Client: The target is 3-isopropylmalate dehydratase from Pseudomonadota: MSDPFRILTSGLVVIDQDNVDTDQIVPARFMTTVSAQSLGAALFHDARLAQAGKHPLDLADPQRQRILLAGRNFGCGSSREHAVWAIADYGLRAILAPSIADIFRGNALNNGLLAIDISDTLHERLIARPDSQVTIDLENQRLSDDRGHQEHFEIAPFARHCLLRGMDKLDYLLSQRDRTLAYEQQRSQPRQ

My starting design is a 64-residue minibinder: MSEKERIIESLRRIMRRLLDALYFVKKAMDKTNDVEIMFILEDIKQILMDAYFDTQDEVNELEQ

Here is the predicted structure of the unmutated complex.
């Protein structure tokens, strides 16, 4: 289970690049284990190496900058969950982009990572002010920056339900397993 | 018991079996460090979850 997501106010890690694919997020060659503690160290490994420690992730404070601001079509390419696990293991709780690849968005939401599309207007405002604080109110489905912009965001109702409770989709289904067993046992009892 | 009630009961048994399978998939995912096995388990997980919700939709349709 992850921590429940209700309201997050946080700074940004800005990766202003379109078409960031899952191999850029975590290169496949670093997949030697699937434990949570191992994948965060590989997050954007090749880009961070190429920038000699000056990549936004190297300069960020993971305790204060827990929102990733990305370009269009974020998470394209492979459909594997490992990129999502690496982002979450690093300490990011949300991804904002003008568009997010559908399969990546689903994987993120299934694993307790909020991934939502934002307007071009908000994206441009945040790129111009990368030191912005952003508030995400999941219960009311509202985004706001620290300079007066507010907008509504869309999220599937089931994904919202799970995130608010700190449950991934599998956790929810397994919680139903015990209720189903109890119902079936009640129906199997002899009549009085 | 009506024909409709028998069908609903059968679908609910299928849903329980799907939940049991998901439980064991989760146990296997928790125990493996092998990337190829993890990817296979992810595929199995998605298939089972899709089947569960498809079956739930049928039960909901019949109960209207």
């Amino acid at each position: 289970m992850s921590d429940p997501f209700r309201i997050l106010t946080s700074g940004l890690v800005v990766i202003d690049q379109d078409n960031v694919d899952t191999d850029q997020i975590v290169p496949a060659r670093f997949m030697t284990t699937v434990s949570a503690q191992s994948l965060g160290a590989a997050l954007f490994h090749d880009a961070r190496l190429a920038q000699a420690g000056k990549h936004p992730l190297d300069l960020a404070d993971p305790q204060r900058q827990r929102i990733l601001l990305a370009g269009r079509n974020f998470g394209c390419g492979s459909s594997r969950e490992h990129a999502v696990w690496a982002i979450a293991d690093y300490g990011l709780r949300a991804i904002l982009a003008p568009s997010i690849a559908d399969i990546f968005r689903g994987n993120a939401l299934n694993n307790g990572l909020l991934a939502i599309d934002i307007s071009d207007t908000l994206h441009e405002r945040l790129i111009a002010r990368p030191d912005s604080q952003v508030t995400i109110d999941l219960e009311n489905q509202r985004l706001s920056d620290d300079r007066g912009h507010q907008e509504h965001f869309e999220i599937a109702p089931f994904a919202r339900h799970c995130l608010l409770r700190g449950m991934d989709k599998l956790d929810y289904l397994l919680s139903q397993r015990d209720r189903t067993l109890a119902y079936e046992q009640q129906r199997s009892q002899p009549r009085q | 018991m009506s024909e409709k009630e028998r069908i609903i009961e059968s679908l609910r048994r299928i849903m329980r079996r799907l939940l049991d399978a998901l439980y064991f998939v989760k146990k296997a995912m928790d125990k493996t460090n092998d990337v190829e096995i993890m990817f296979i388990l992810e595929d199995i997980k998605q298939i089972l979850m899709d089947a569960y919700f498809d079956t739930q939709d049928e039960v909901n349709e019949l109960e209207q």

Where does it sit?

Consultant: Its two helices lie across the target. Helix 1 follows the target's stretch from L170 to E184, while helix 2 runs from the target's M31 past R80, E81 and W85 to K169 and L173. Every structure and outcome here is computed, with no affinity measured.

Client: Does L19N give this binder better affinity than the starting design has?

Consultant: No, predicted affinity is poorer. In helix 1, L19 rests against the target's L173, Q176 and R177. Asparagine leaves no reliable pose, suggesting that this spot needs a nonpolar side chain.

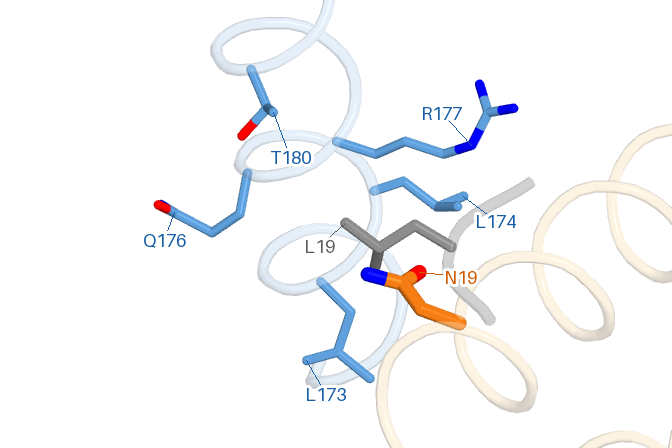
L19N near target L173, Q176 and R177, with the old side chain gray, the new one orange and target residues blue. Here and below, any dashes link polar atoms that lie close in one sampled model; the text follows the consensus of the predictions, so the two can differ.

Client: Should E9A+F39Q be avoided?

Consultant: Not necessarily; it's predicted to be neutral. Helix 1 loses E9's salt bridge to target R187. In helix 2, Q39 gives up phenylalanine's contact with target M31, keeps R80 and hydrogen-bonds to the backbone of E81. Gains and losses may cancel, and the starting design remains the current lead.

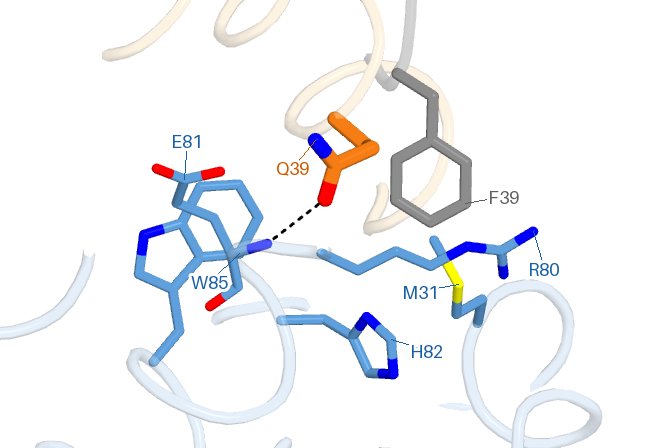
F39Q among target M31, R80, E81, H82 and W85.

Client: Say whether V35L+F39M raises binding.

Consultant: It does in the prediction, and becomes the current lead. Near the start of helix 2, L35 keeps target M31 and trades T32 for A36, L39 and W85. M39 adds the target's H82 and W85 to M31 and R80. The longer leucine and flexible methionine probably fill this largely hydrophobic patch better, though the binder's K45 loses its salt bridge to target E81.

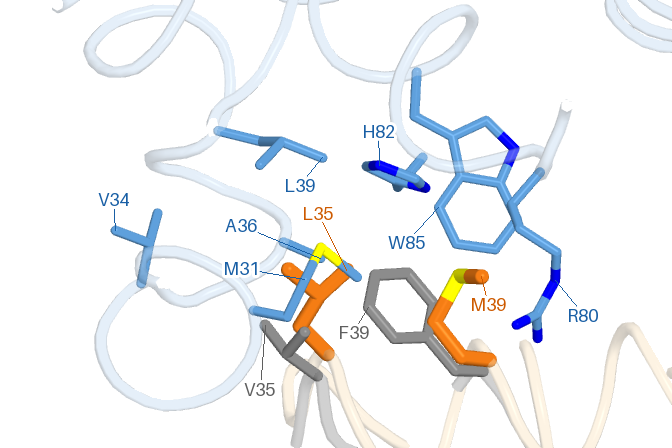
V35L+F39M near target M31, A36, L39, H82 and W85, with the old binder laid onto the new pose.

Client: Does the L35H+E36R variant bind less well than the current lead?

Consultant: Yes, it's expected to bind less well. H35 loses the target's A36 and W85, while neighboring R36 settles against target T32. The binder's M39 also leaves W85. Polar histidine may suit the patch poorly, but arginine could share the blame.

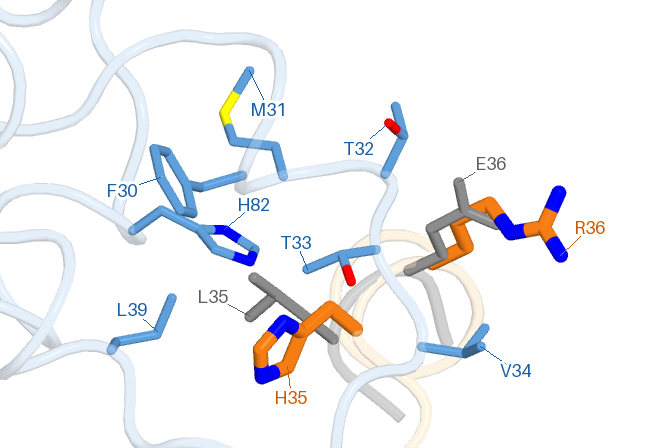
L35H+E36R near target M31, T32 and L39.

Client: Does L19I+E36Q do anything to binding at all?

Consultant: Not really; it's computed as neutral, so the current lead stays. I19 keeps target R177 but lets go of L173, and Q36 leans on target T32, which glutamate only grazed. Isoleucine preserves the nonpolar character at 19, perhaps explaining why it is tolerated.

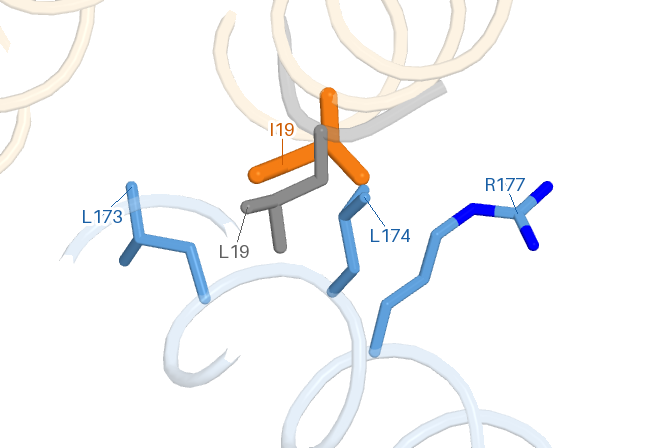
L19I beside target L173, L174 and R177.

Client: Does E42N+Q46N give better affinity than the current lead has?

Consultant: Yes, better predicted affinity, and both mutations carry forward. Midway along helix 2, E42 puts a negative charge beside the target's negative E81. N42 hydrogen-bonds to E81 instead and stays against W85. N46 also bonds to E81, whereas Q46 only brushed target N110. Exchanging repulsion for hydrogen bonds plausibly helps, though the two contributions can't be separated.

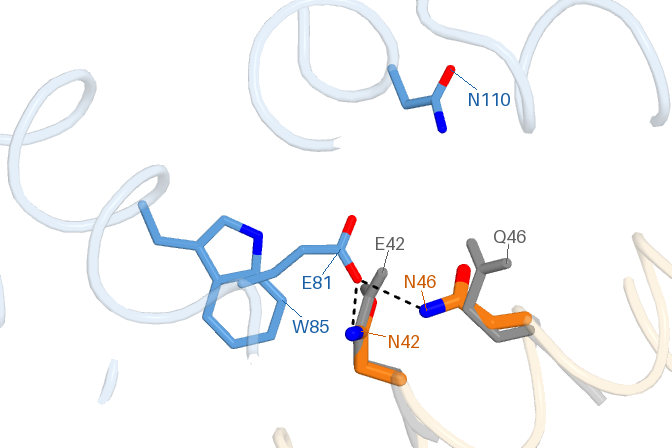
E42N+Q46N with target E81, W85 and N110.

Client: Should L22I+K26I be avoided?

Consultant: Yes, predicted binding drops sharply. In helix 1, L22 meets target L170, and K26 lies along L170 and L174. With both changed, the binder finds no dependable pose. Isoleucine branches close to the backbone and may fit badly at either position.

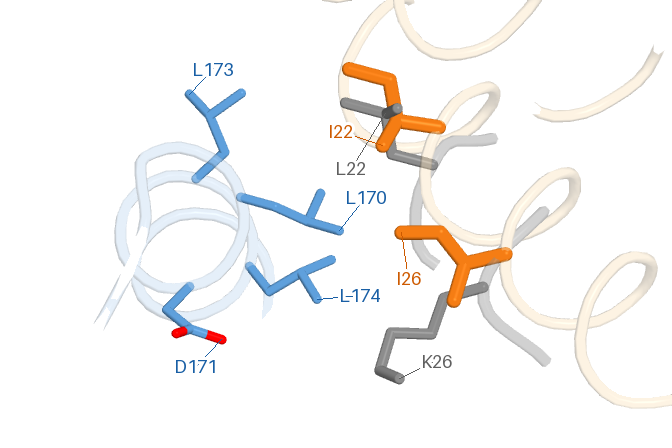
L22I+K26I near target L170, L173 and L174.

Client: Say whether M49Q raises binding.

Consultant: It does, by a large predicted margin, making this the current lead. In helix 2, Q49 touches the same target residues as methionine, K169 and L173, and the binder's L22 now reaches L173 too. A polar amide may be more comfortable beside the lysine, but the contacts don't explain so large a gain.

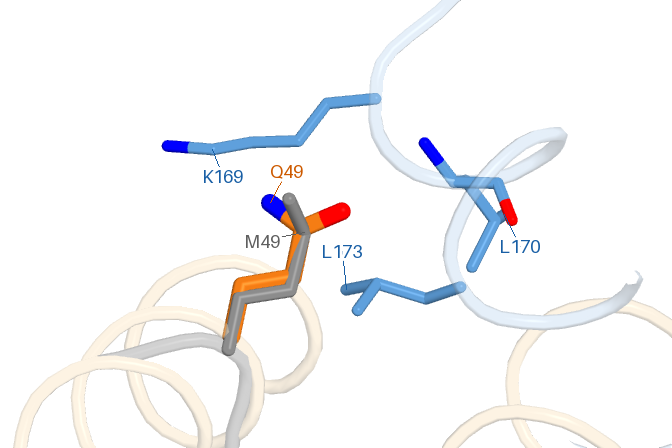
M49Q beside target K169, L170 and L173.

Client: Does the R17K+F24Y variant bind less well than the current lead?

Consultant: No, just as well in the model. Neither helix 1 position has a lasting target contact before or after, and these conservative mutations aren't kept.

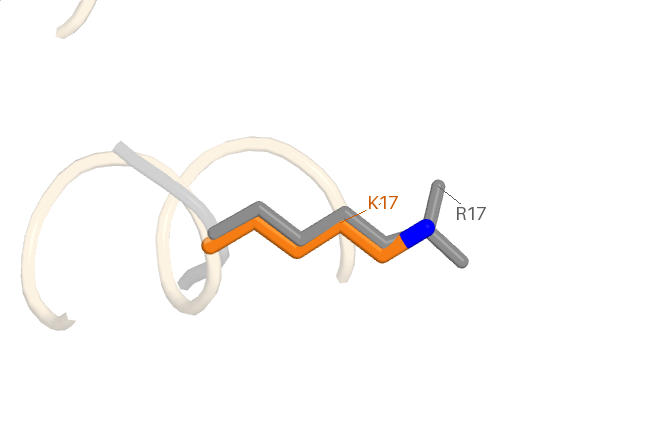
R17K, with no target residue close enough to draw.

Client: Does L22F do anything to binding at all?

Consultant: Yes, it greatly weakens predicted binding. F22 still contacts the target's L170 and L173, and the binder's R16 even gains packing against target T180 and E184. The contacts alone don't account for the loss; the ring may be too bulky for a space that suits leucine.

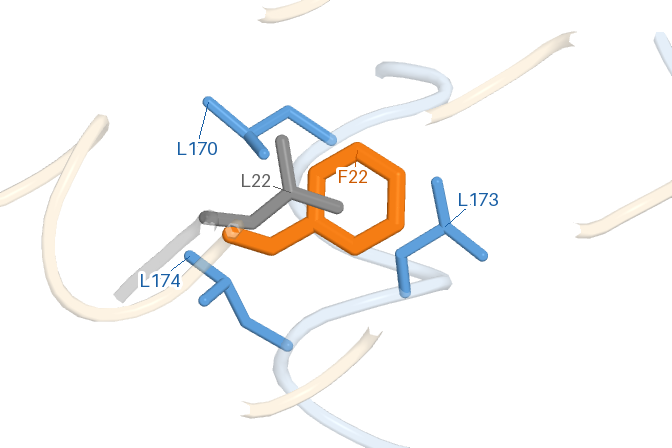
L22F against target L170, L173 and L174.

Client: Does R12K give better affinity than the current lead has?

Consultant: No, predicted affinity is about equal, and the current lead stands. Both side chains keep a positive charge on helix 1, and neither engages the target consistently.

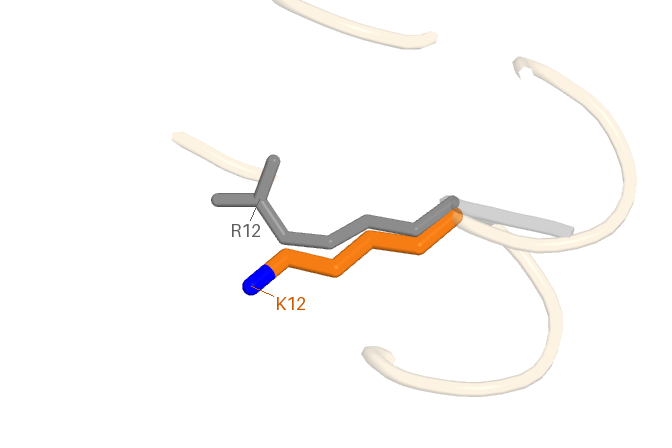
R12K, with no target residue near enough to show.

Client: Should N42R+F53W be avoided?

Consultant: Yes, modelled binding falls steeply. R42 replaces the hydrogen bond to target E81 with a salt bridge. Farther along helix 2, W53 adds target Y172 to K169 and L173. Yet the binder's N33 and M38 lose packing against the target's Q37 and A36, respectively. The larger side chains may unsettle the fit despite their attractive new contacts.

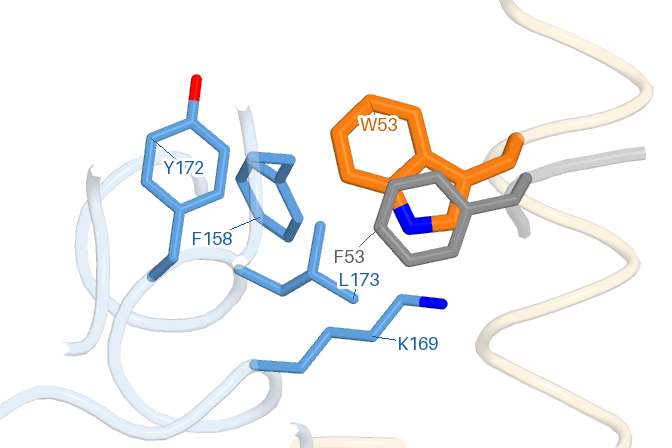
F53W near target F158, K169, Y172 and L173.

Client: Say whether L19F+N46H raises binding.

Consultant: It doesn't; it lowers predicted binding a great deal. F19 trades target Q176 for L174, and H46 still hydrogen-bonds to target E81. But the binder's D20 and Y23 lose target R177, and K45 loses the E81 salt bridge it has regained in the current lead. Either ring could be displacing its neighbors.

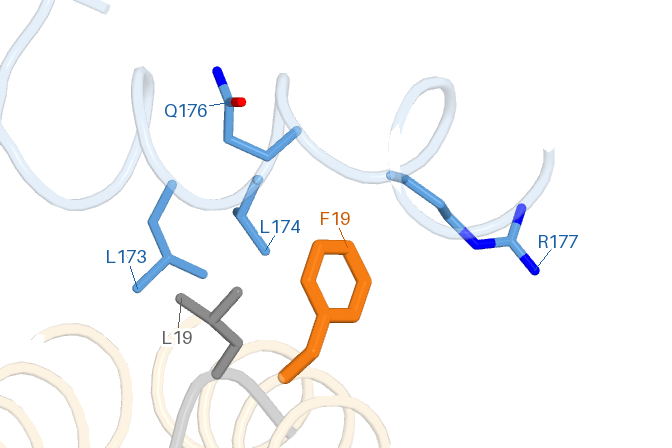
L19F among target L173, L174, Q176 and R177.

Client: Does the L22S+Y52Q variant bind less well than the current lead?

Consultant: Yes, far less well by prediction. Little S22 loses target L173 and scarcely reaches L170, although Q52 in helix 2 retains tyrosine's contact with L173. The binder's Y23, K26 and K45 also lose contacts. Removing nonpolar surface probably loosens the packing around the target's leucines.

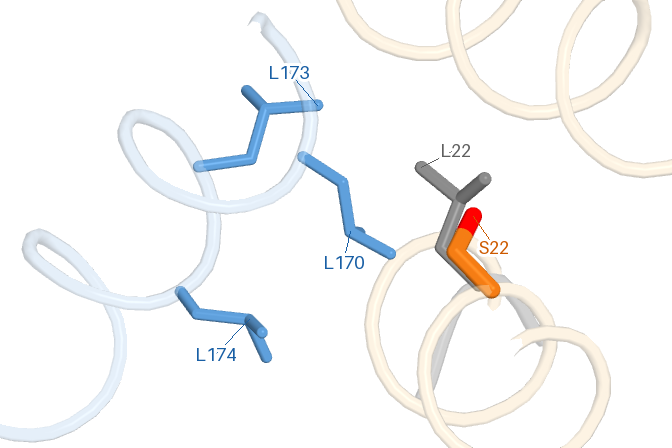
L22S near target L170, L173 and L174.

Client: Does K45D do anything to binding at all?

Consultant: Yes, it weakens computed binding severely. From helix 2, K45 pairs with target E81 and lies against L170. Aspartate loses the salt bridge and hardly reaches L170, and the binder's N46 no longer bonds to E81. A short acid seems to lack both the charge and the reach needed.

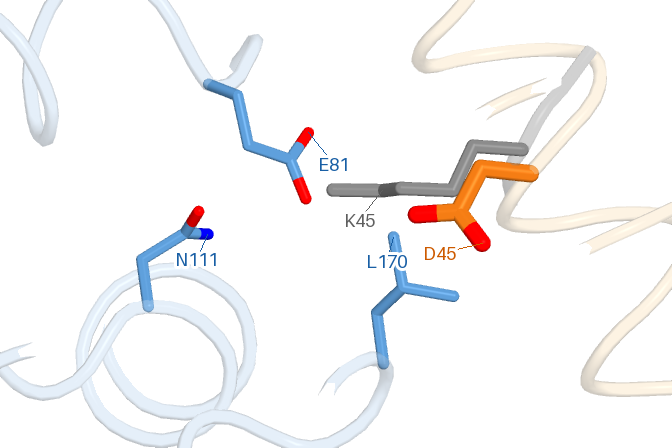
K45D with target E81, N111 and L170.

Client: Does N33L+E36N give better affinity than the current lead has?

Consultant: No, about equal affinity is expected, so neither is kept. In the binder's loop, L33 loses a hydrogen bond to target Q37 but still rests on it. The backbone bond to target A36 survives, as it needs no particular side chain. N36 only skims target M31 and T32.

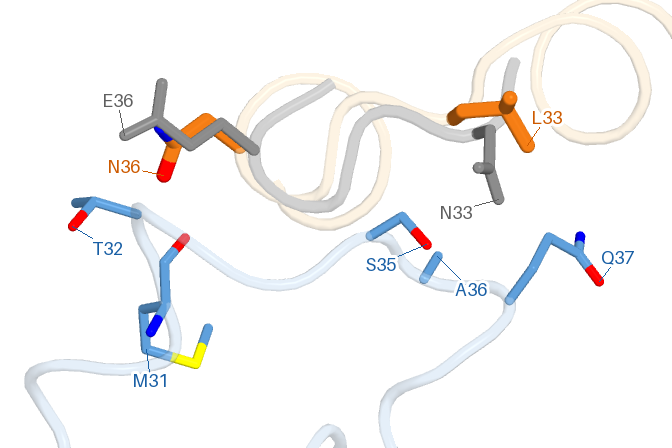
N33L+E36N near target M31, T32, A36 and Q37.

Client: Should K45F+N46Y be avoided?

Consultant: Yes, predicted binding drops a long way. F45 keeps target L170 but cannot form a salt bridge with E81. Y46 hydrogen-bonds to the target's E81 and N110, while the binder's Y23 leaves target R177. Losing the positive charge is a likely cause, consistent with K45D, though tyrosine may contribute.

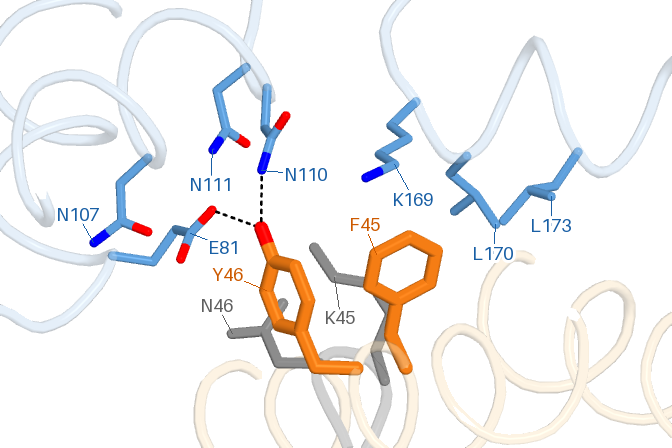
K45F+N46Y near target E81, N110 and L170.

Client: Which design is best overall?

Consultant: V35L+F39M+E42N+Q46N+M49Q, with a confidently modelled interface and far better predicted binding than the start: MSEKERIIESLRRIMRRLLDALYFVKKAMDKTNDLEIMMILNDIKNILQDAYFDTQDEVNELEQ

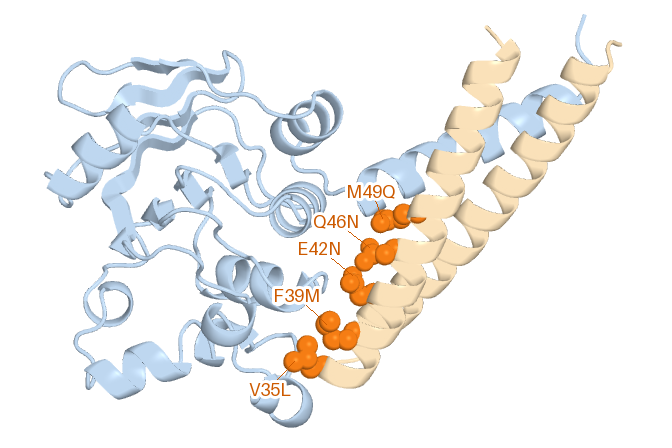
The final complex, with the target pale blue, the binder pale orange and side chains that differ from the start as orange spheres.

Client: So what does this target want from a binder?

Consultant: The predictions favor nonpolar side chains of moderate size against the target's L170 and L173: leucine at binder position 22, and leucine or perhaps isoleucine at 19. The patch around target M31 and W85 suits the binder's L35 and M39 together. Around target E81, they favor asparagines at 42 and 46, with lysine at 45. Glutamine is strongly preferred to methionine at 49.

The best design also keeps D20 and Y23 against target R177, K26 along L174, and Y52 and F53 on L173, though none is varied alone. Positions 12, 17, 24, 33 and 36 appear more forgiving.

The predictions argue against asparagine at 19, phenylalanine at 22 and acids facing target E81. They also disfavor the paired mutations that bring larger side chains to 42 or 46, even when new contacts form.